This case concerns a helix-turn-helix domain-containing protein from Bacillota and a nanobody designed to bind it. Residues are numbered sequentially along each chain as shown.

Target sequence: MSYFGTIYADTELPSRAKAVYMYLRDRSDAEGKCWPGIKTIASDMKLSRSTVKRALHDLEQHGYLKKASRHRPNGSSTSNLYTVK

Starting nanobody sequence: QVQLQESGGGLVQAGGSLRLSCAASGNLSSINVMGWYRQAPGKEREFVAGITSRGRTDYADSVKGRFTISRDNAKNTVYLQMNSLKPEDTAVYYCAVFIVYFSGGVSVKPYWGQGTQVTVSS

Computed backbone of the complex, before any changes:
């Protein structure tokens, strides 16, 4: 299920969240998956990292996004996997 | 300011095809979405199809497999190829563009066309 057509009318969702959703959707694969790092999102969108984190949280809280941790083969953390709904 | 101009609507028999076009003029940021919505008499406006600047598409379930959205970024133009049309597709079709702006913070601004009538007769 995709919220692509309805997210823009959501009056409860801050503009930062809508903008980051548009960014993530544009970079997602056919299954809605993408994994840009926070620094990359912030740089590409000209936002602070704290603003990006808040936007991602807003999206997750409202059901527009699922987040999963990812790890390298050596066990260290890397960017999250995002599934854009 | 962004201005949208739809074209390509009309009257067609069930099973037929139409191709809608919408040209956007003005300044588009690199982060935008173009799409089509429709509104039949007595119903709320509904999403039909959308396409991101990098070409990622999405469709309403009712049109999947029959409609294809595409865009020409050089012309800032979005297209909707509508095949296998049904009387239920009869509506005013609206072009929409959603644009991210970064002035004074971040915002998302919608722009809407005037609409074009599509009528599918049985």
């Amino acid at each position: 299920m995709s919220y692509f057509g309805t997210i823009y009318a959501d009056t409860e969702l801050p503009s930062r969240a809508k903008a980051v959703y548009m960014y993530l959707r544009d970079r997602s694969d056919a299954e809605g998956k993408c994994w840009p790092g926070i620094k990359t999102i912030a740089s590409d969108m000209k936002l602070s990292r704290s603003t990006v984190k808040r936007a991602l949280h807003d999206l997750e809280q409202h059901g527009y996004l699922k987040k999963a941790s990812r790890h390298r083969p050596n066990g260290s953390s890397t960017s999250n996997l995002y599934t854009v709904k | 300011q962004v201005q949208l101009q739809e074209s390509g609507g009309g009257l067609v028999q069930a099973g037929g095809s139409l191709r809608l076009s919408c040209a956007a003029s003005g300044n588009l940021s690199s982060i935008n979405v173009m799409g089509w919505y429709r509104q039949a008499p007595g119903k709320e406006r509904e999403f039909v199809a959308g396409i991101t600047s990098r070409g990622r598409t999405d469709y309403a379930d009712s049109v999947k497999g029959r409609f294809t959205i595409s865009r020409d970024n050089a012309k800032n133009t979005v297209y909707l190829q509508m095949n296998s049309l049904k009387p239920e597709d009869t509506a005013v079709y609206y072009c929409a563009v959603f644009i991210v702006y970064f002035s004074g913070g971040v915002s998302v601004k919608p722009y809407w066309g005037q609409g074009t009538q599509v009528t599918v007769s049985s």

All the structures here, and every effect on binding, were computed; nothing was measured.

### Step 1: G55L

The first substitution, G55L, put a leucine in CDR2 in place of glycine. Predicted affinity was essentially unchanged, so the starting design remained the running best. G55 had made no steady contact with the target, and L55 only brushed the target's D26. Nearby, the binder's D58 gained a salt bridge with the target's R25, but this brought no predicted benefit. A greasy side chain probably adds little where it finds no nonpolar surface to cover.

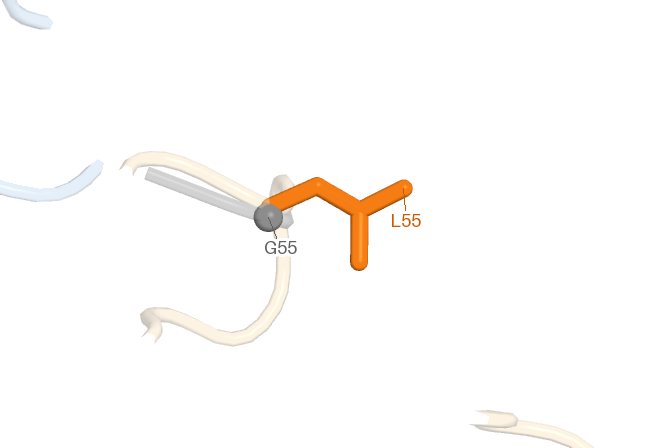
G55L, with the old side chain in gray and the new one in orange; no target residue, which would be blue, is close enough to be drawn. The close-ups each come from a single predicted structure, whose polar contacts are dashed; some don't hold up in repeat predictions, and the text doesn't count them.

### Step 2: I51V

I51V trimmed a CDR2 side chain by one carbon. By the model, the variant was about as likely to bind as the running best, and the substitution was not kept. Both I51 and V51 sat at the margin of the interface, with only a slight contact to the target's F4. The backbone of the binder's S53 gained a hydrogen bond to D26, without visible effect on the ranking. Isoleucine and valine are so alike that a neutral result here is unsurprising.

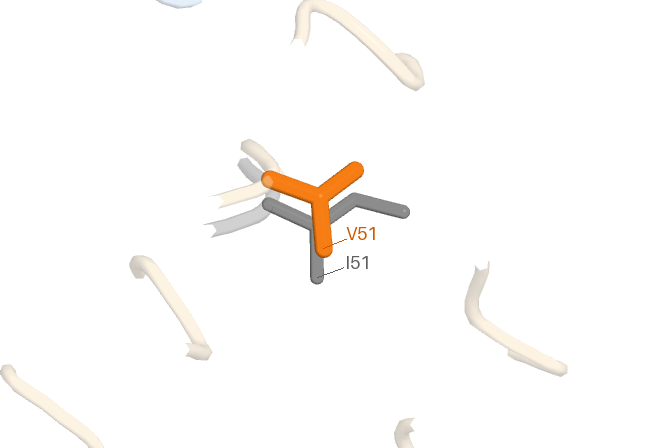
I51V in CDR2, where no target residue is close enough to be drawn.

### Step 3: R54I and F98A

This step paired R54I in CDR2 with F98A in CDR3. The result was a much poorer predicted binder than the running best, and neither substitution was retained. R54 had lain against the target's D26 and R27, with its backbone hydrogen-bonded to D26, while F98 had rested on the target's Y8. Neither I54 nor A98 could be placed reliably in the model, so their new contacts are unknown. One plausible reason for the loss is that isoleucine has no positive charge to set beside the acidic D26, but the pair does not show which change mattered more.

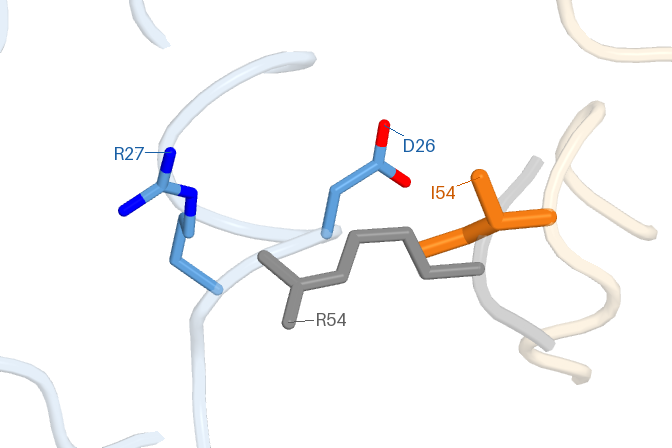
R54I beside the target's D26 and R27.

### Step 4: V108S

V108S replaced a nonpolar CDR3 side chain with a small polar one. The modelled interface deteriorated, and V108 stayed in the running best. The valine had covered the target's K18, A19 and M22, all on a helix. S108 gave up those contacts for a side-chain hydrogen bond to the backbone of S15. Neighbors shifted too: I31 reached the target's Y23 and F98 reached M22, while V106 exchanged R16 for M45. The likeliest reading is that one new hydrogen bond did not repay the lost nonpolar contact.

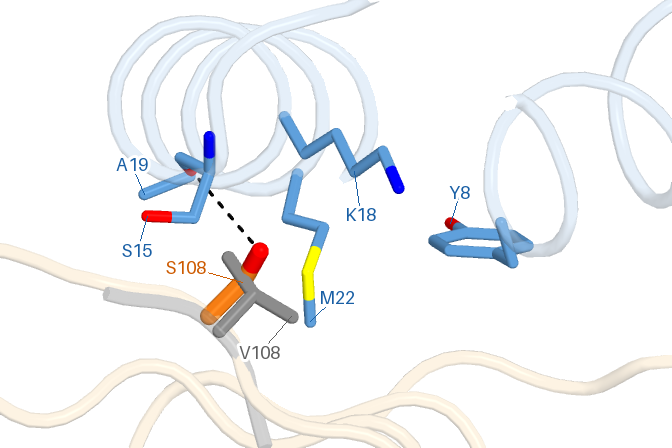
V108S near the target's Y8, S15, K18, A19 and M22.

### Step 5: V100M

V100M placed a longer nonpolar side chain in the middle of CDR3. Predicted affinity was lower than for the running best, so the valine stayed. The contacts alone do not account for this: M100 kept the target's A19 and M22 and added M45, and the binder's V106 also gained contact with A19. Methionine is more flexible than valine, and holding it still may have cost more than the extra contact returned.

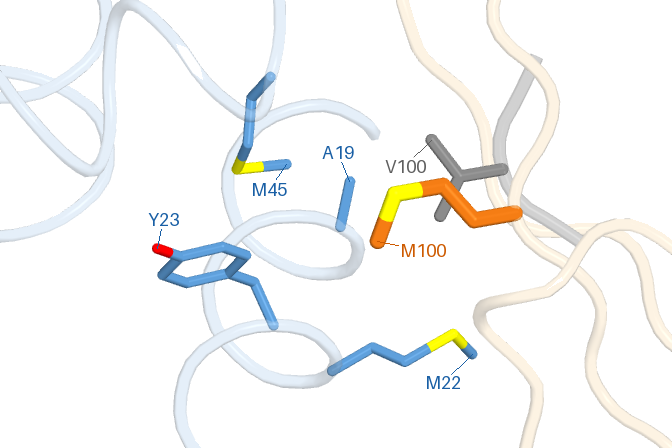
V100M near the target's A19, M22, Y23 and M45.

### Step 6: F102Y

F102Y added a hydroxyl group to an aromatic ring in CDR3. The variant was a better predicted binder than the running best, and Y102 was carried forward. F102 had lain against the target's M45. Y102 kept that contact and added a side-chain hydrogen bond to M45's backbone, which probably accounts for at least part of the gain. Elsewhere, the backbone of S53 formed a hydrogen bond to D26, and D58 formed a salt bridge with R25. Similar changes had appeared in earlier steps without improving the prediction.

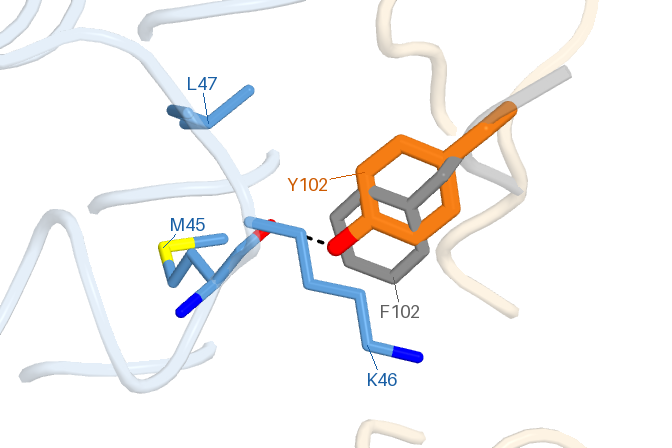
F102Y near the target's M45, K46 and L47.

### Step 7: I31V and V106W

Working from the design with Y102, this step joined I31V in CDR1 to V106W in CDR3. By the model, the double variant was far less likely to bind, and both changes were dropped. I31 had covered the target's M22 and M45, and V106 had touched R16 and L47. In the variant, neither V31 nor W106 had a dependable position. Tryptophan is much larger than valine and may not have fitted the space, but the two effects cannot be separated here.

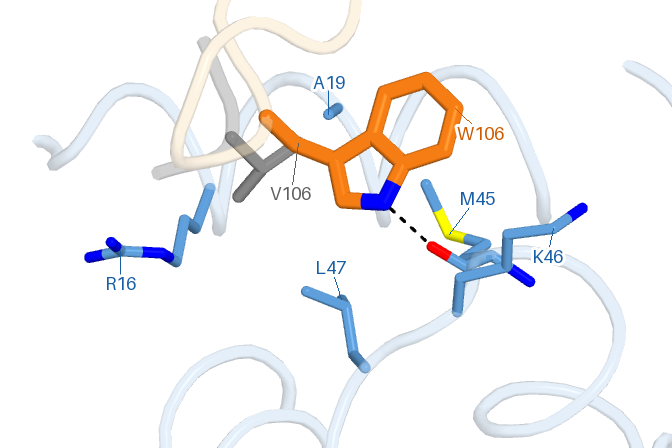
V106W near the target's R16, A19, M45, K46 and L47.

### Step 8: I31G and S53R

I31G removed the CDR1 side chain, while S53R put a long, charged one in CDR2. Together they made a poorer predicted binder, and the running best was left as it was. G31 retained only a faint contact with M22 and none with M45. R53 merely grazed D26, where S53 had hydrogen-bonded through both its side chain and its backbone. R56 gained contact with R25, and Y102 lost its hydrogen bond to M45's backbone. Losing nonpolar cover over two methionines is a likely cost, though this pair alone cannot assign the blame.

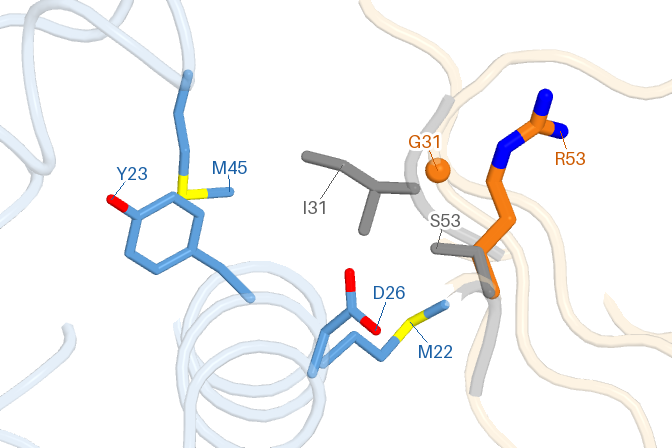
I31G and S53R near the target's M22, Y23, D26 and M45.

### Step 9: S53R

Here S53R was tried alone on the running best. Predicted affinity hardly moved, and S53 was retained. Again both hydrogen bonds to D26 disappeared and R53 made only a slight contact there, while V108 gained contact with Y8. Those hydrogen bonds therefore seem to contribute little to the prediction, perhaps because the arginine's positive charge near D26 offset their loss. The comparison also suggests that I31G was responsible for most of the decline in the previous step.

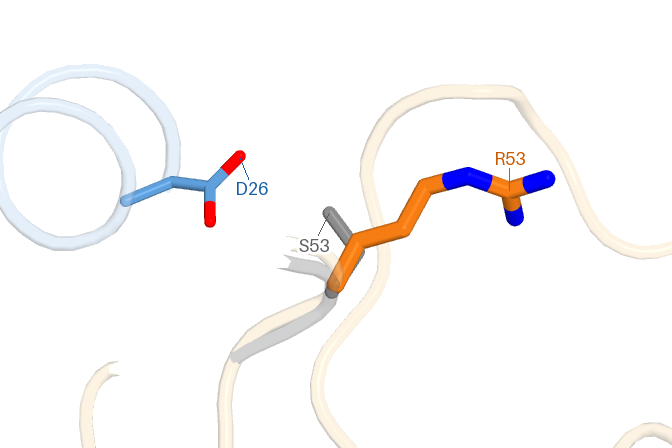
S53R beside the target's D26.

### Step 10: R54D

R54D reversed the charge of a CDR2 side chain. The modelled interface deteriorated severely, and R54 was kept. The arginine had lain along D26 and R27, despite sharing R27's positive charge, and its backbone had hydrogen-bonded to D26. D54 still touched D26 but lost that hydrogen bond and put two negative charges close together, a probable source of repulsion. T52 also lost its contacts with D26, and I31 came away from M45. A new side-chain hydrogen bond from R56 to D29's backbone did not make up the difference.

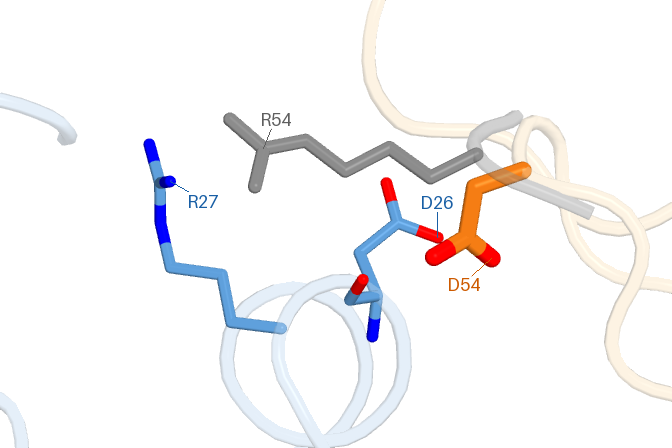
R54D beside the target's D26 and R27.

### Step 11: T52W

T52W exchanged a small CDR2 side chain for the largest one available. The result was a far poorer predicted binder, so T52 remained. Threonine had touched the target's F4, R25 and D26 and hydrogen-bonded to D26. W52 covered all three and M22 as well, but lost the hydrogen bond. Around it, I31 left M45, V33 left M22 and R54 left R27. Tryptophan's bulk probably pushed these neighbors out of place, so that its own added contact came at their expense.

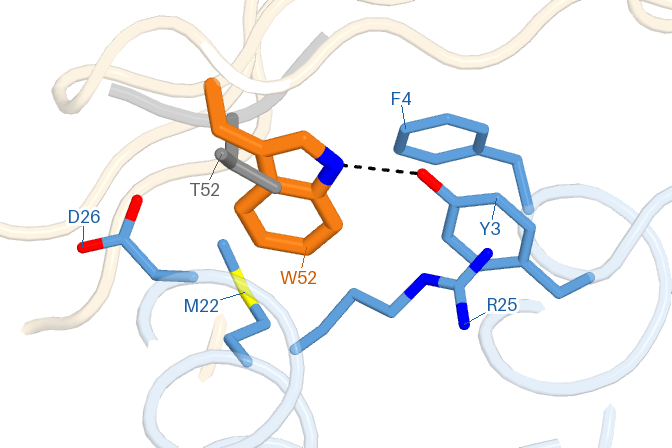
T52W near the target's Y3, F4, M22, R25 and D26.

### Step 12: F98V

F98V swapped an aromatic side chain in CDR3 for a smaller, branched one. Predicted affinity was much lower, and F98 stayed in the running best. V98 kept its contact with Y8 and even gained M22, so the local contacts do not explain the size of the drop. Farther away, F47 lost G5, and T52 lost F4 and R25. One possible factor is that valine has no aromatic ring to set against the ring of Y8.

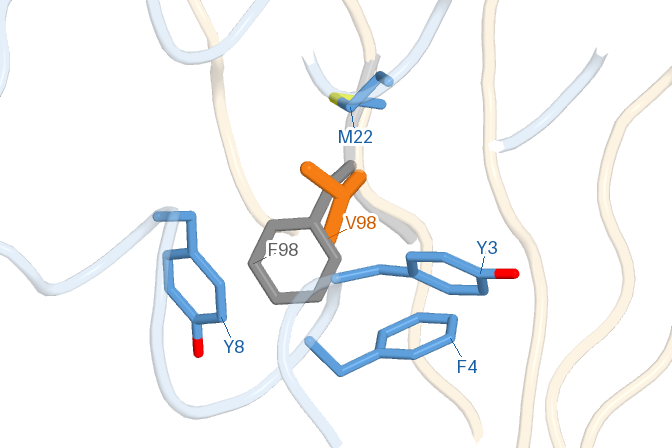
F98V near the target's Y3, F4, Y8 and M22.

### Step 13: Y102R and V108A

Two CDR3 positions changed together: Y102R and V108A. By the model, the variant was far less likely to bind than the running best, and neither change was kept. Y102 had contacted M45 and hydrogen-bonded to its backbone; R102 lay against K46 instead. A108 kept V108's backbone hydrogen bond to S15 and its contacts with K18 and A19, but lost M22. I31 also left M45. Placing arginine against a lysine of like charge is a likely penalty, though the share owed to each substitution is unknown.

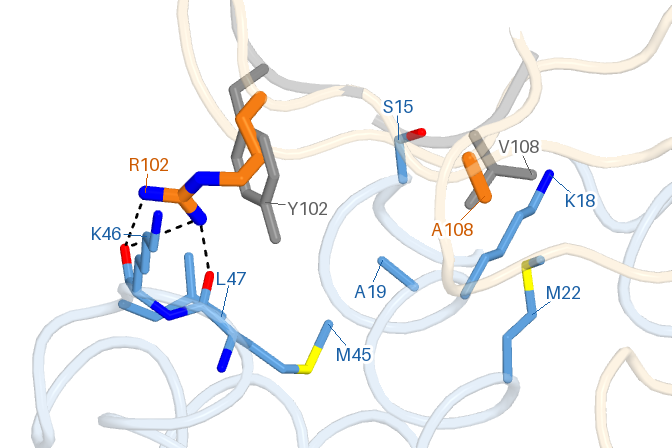
Y102R and V108A near the target's S15, K18, A19, M22, M45, K46 and L47.

### Step 14: I51V and R56Q

This step combined I51V with R56Q, both in CDR2. Together they gave a poorer predicted binder, and the running best did not change. V51 again made only a slight contact with F4, as I51 had. Q56 kept the side-chain hydrogen bond to S28's backbone but lost R56's broader contact with S28 and D29. Since I51V had been neutral on the starting design, suspicion falls on R56Q, which removes a positive charge near the acidic D29.

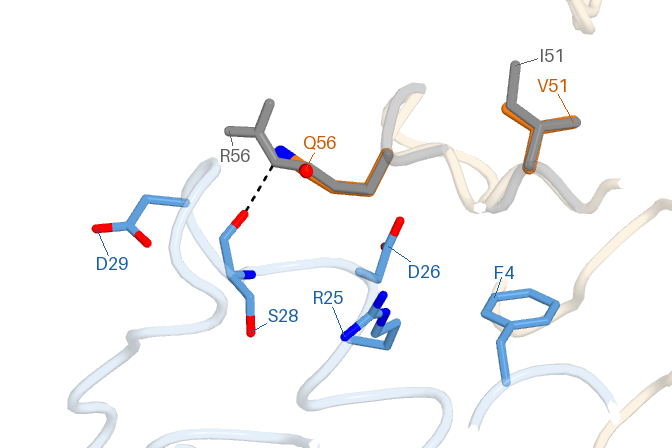
I51V and R56Q near the target's F4, R25, D26, S28 and D29.

### Step 15: T52A and I99E

T52A shortened a CDR2 side chain, and I99E introduced a negative charge in CDR3. The modelled interface deteriorated, and both original residues were kept. A52 still touched D26 but lost the hydrogen bond to it, along with contact with F4 and R25. Position 99 made only a faint contact with M22 before and after. Alanine cannot form threonine's side-chain hydrogen bond, which may explain part of the loss; a contribution from I99E cannot be excluded.

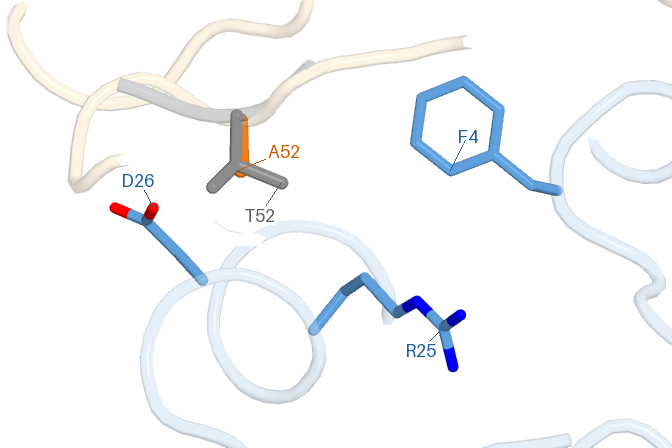
T52A near the target's F4, R25 and D26.

### Step 16: F98H and S107T

F98H and S107T, both in CDR3, were introduced together. The pair was a better predicted binder than the running best, and both substitutions were carried forward alongside Y102. H98 stayed against Y8, as F98 had, and T107 kept the same marginal contact with S15. V108 gained Y8, while R56 lost D29 and D58 lost its salt bridge with R25. Histidine preserves an aromatic ring beside Y8 while adding polarity, which may have helped, but the gain cannot be divided between the two changes.

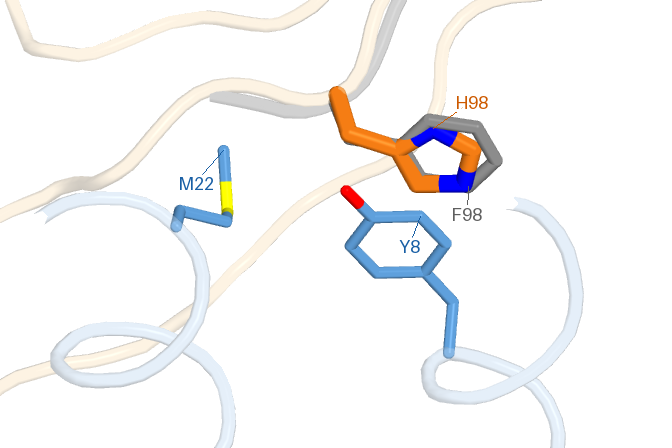
F98H near the target's Y8 and M22.

### Step 17: T52S

T52S removed a single methyl group in CDR2. Predicted affinity was lower, so T52 stayed in the running best. S52 kept both the hydrogen bond and the contact with D26 but no longer reached F4 or R25, and F47 also lost F4. The missing methyl group is the likely reason: the hydrogen bond alone was evidently not enough to preserve the prediction.

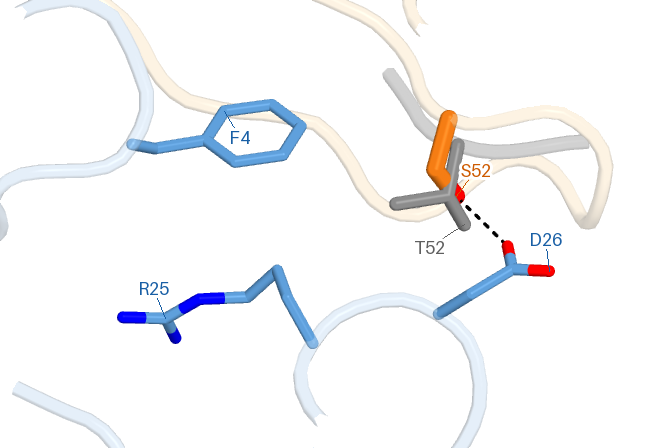
T52S near the target's F4, R25 and D26.

### Step 18: R56K

R56K exchanged one positively charged CDR2 side chain for another. By the model, binding was about as likely as before, and R56 was retained. K56 kept the contact with D26 and the side-chain hydrogen bond to S28's backbone. The only other recorded change was the loss of the hydrogen bond from S53's backbone to D26. Preserving the positive charge probably explains why the exchange was tolerated.

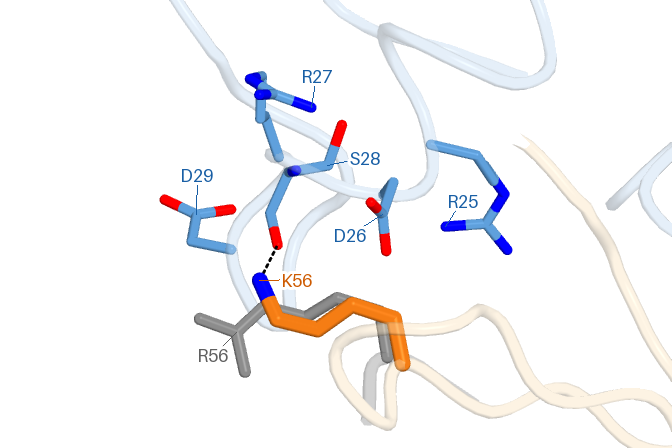
R56K near the target's R25, D26, R27, S28 and D29.

### The final design

The overall best was the design from step 16, carrying F98H, F102Y and S107T. It was a far better predicted binder than the starting nanobody.

Final nanobody sequence: QVQLQESGGGLVQAGGSLRLSCAASGNLSSINVMGWYRQAPGKEREFVAGITSRGRTDYADSVKGRFTISRDNAKNTVYLQMNSLKPEDTAVYYCAVHIVYYSGGVTVKPYWGQGTQVTVSS

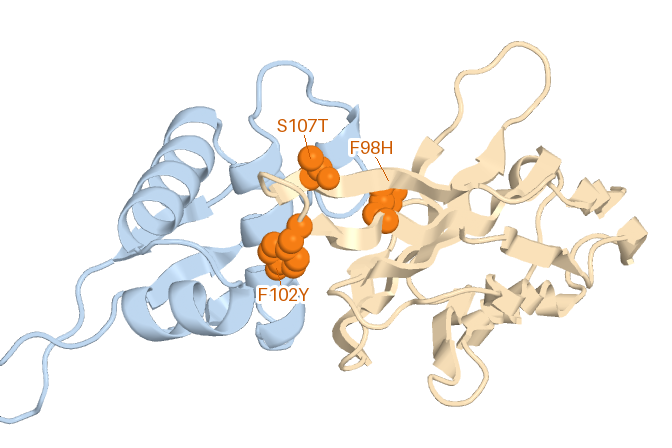
The whole final complex, with the target in pale blue, the binder in pale orange, and the side chains that differ from the start as orange spheres.

### What this target wants from a binder

The predictions favor a compact nonpolar center over the target's A19, M22 and M45. Valine suits positions 100 and 108: methionine at 100 and serine at 108 both lowered predicted affinity. Isoleucine at 31 also appears valuable, though its replacements were tested only in pairs. Position 102 favors tyrosine, which joins nonpolar contact with M45 to a hydrogen bond to its backbone.

Beside Y8, position 98 favors an aromatic side chain. Valine fared badly there, and histidine did well, although it arrived together with S107T.

Around D26, threonine at 52 was best: serine and tryptophan both did worse, as did alanine when paired with I99E. Position 54 favors arginine, and an acidic residue there should be avoided. Position 56 accepts arginine or lysine, while glutamine looks doubtful on the evidence of a paired test.

Positions 51, 53 and 55 tolerated the single changes tried, so they offer room to vary but little sign of easy gains. Across the interface, the predictions warn against bulk that displaces neighbors, like charges set together, and polar swaps that uncover the nonpolar center. More contacts did not reliably mean a better predicted binder.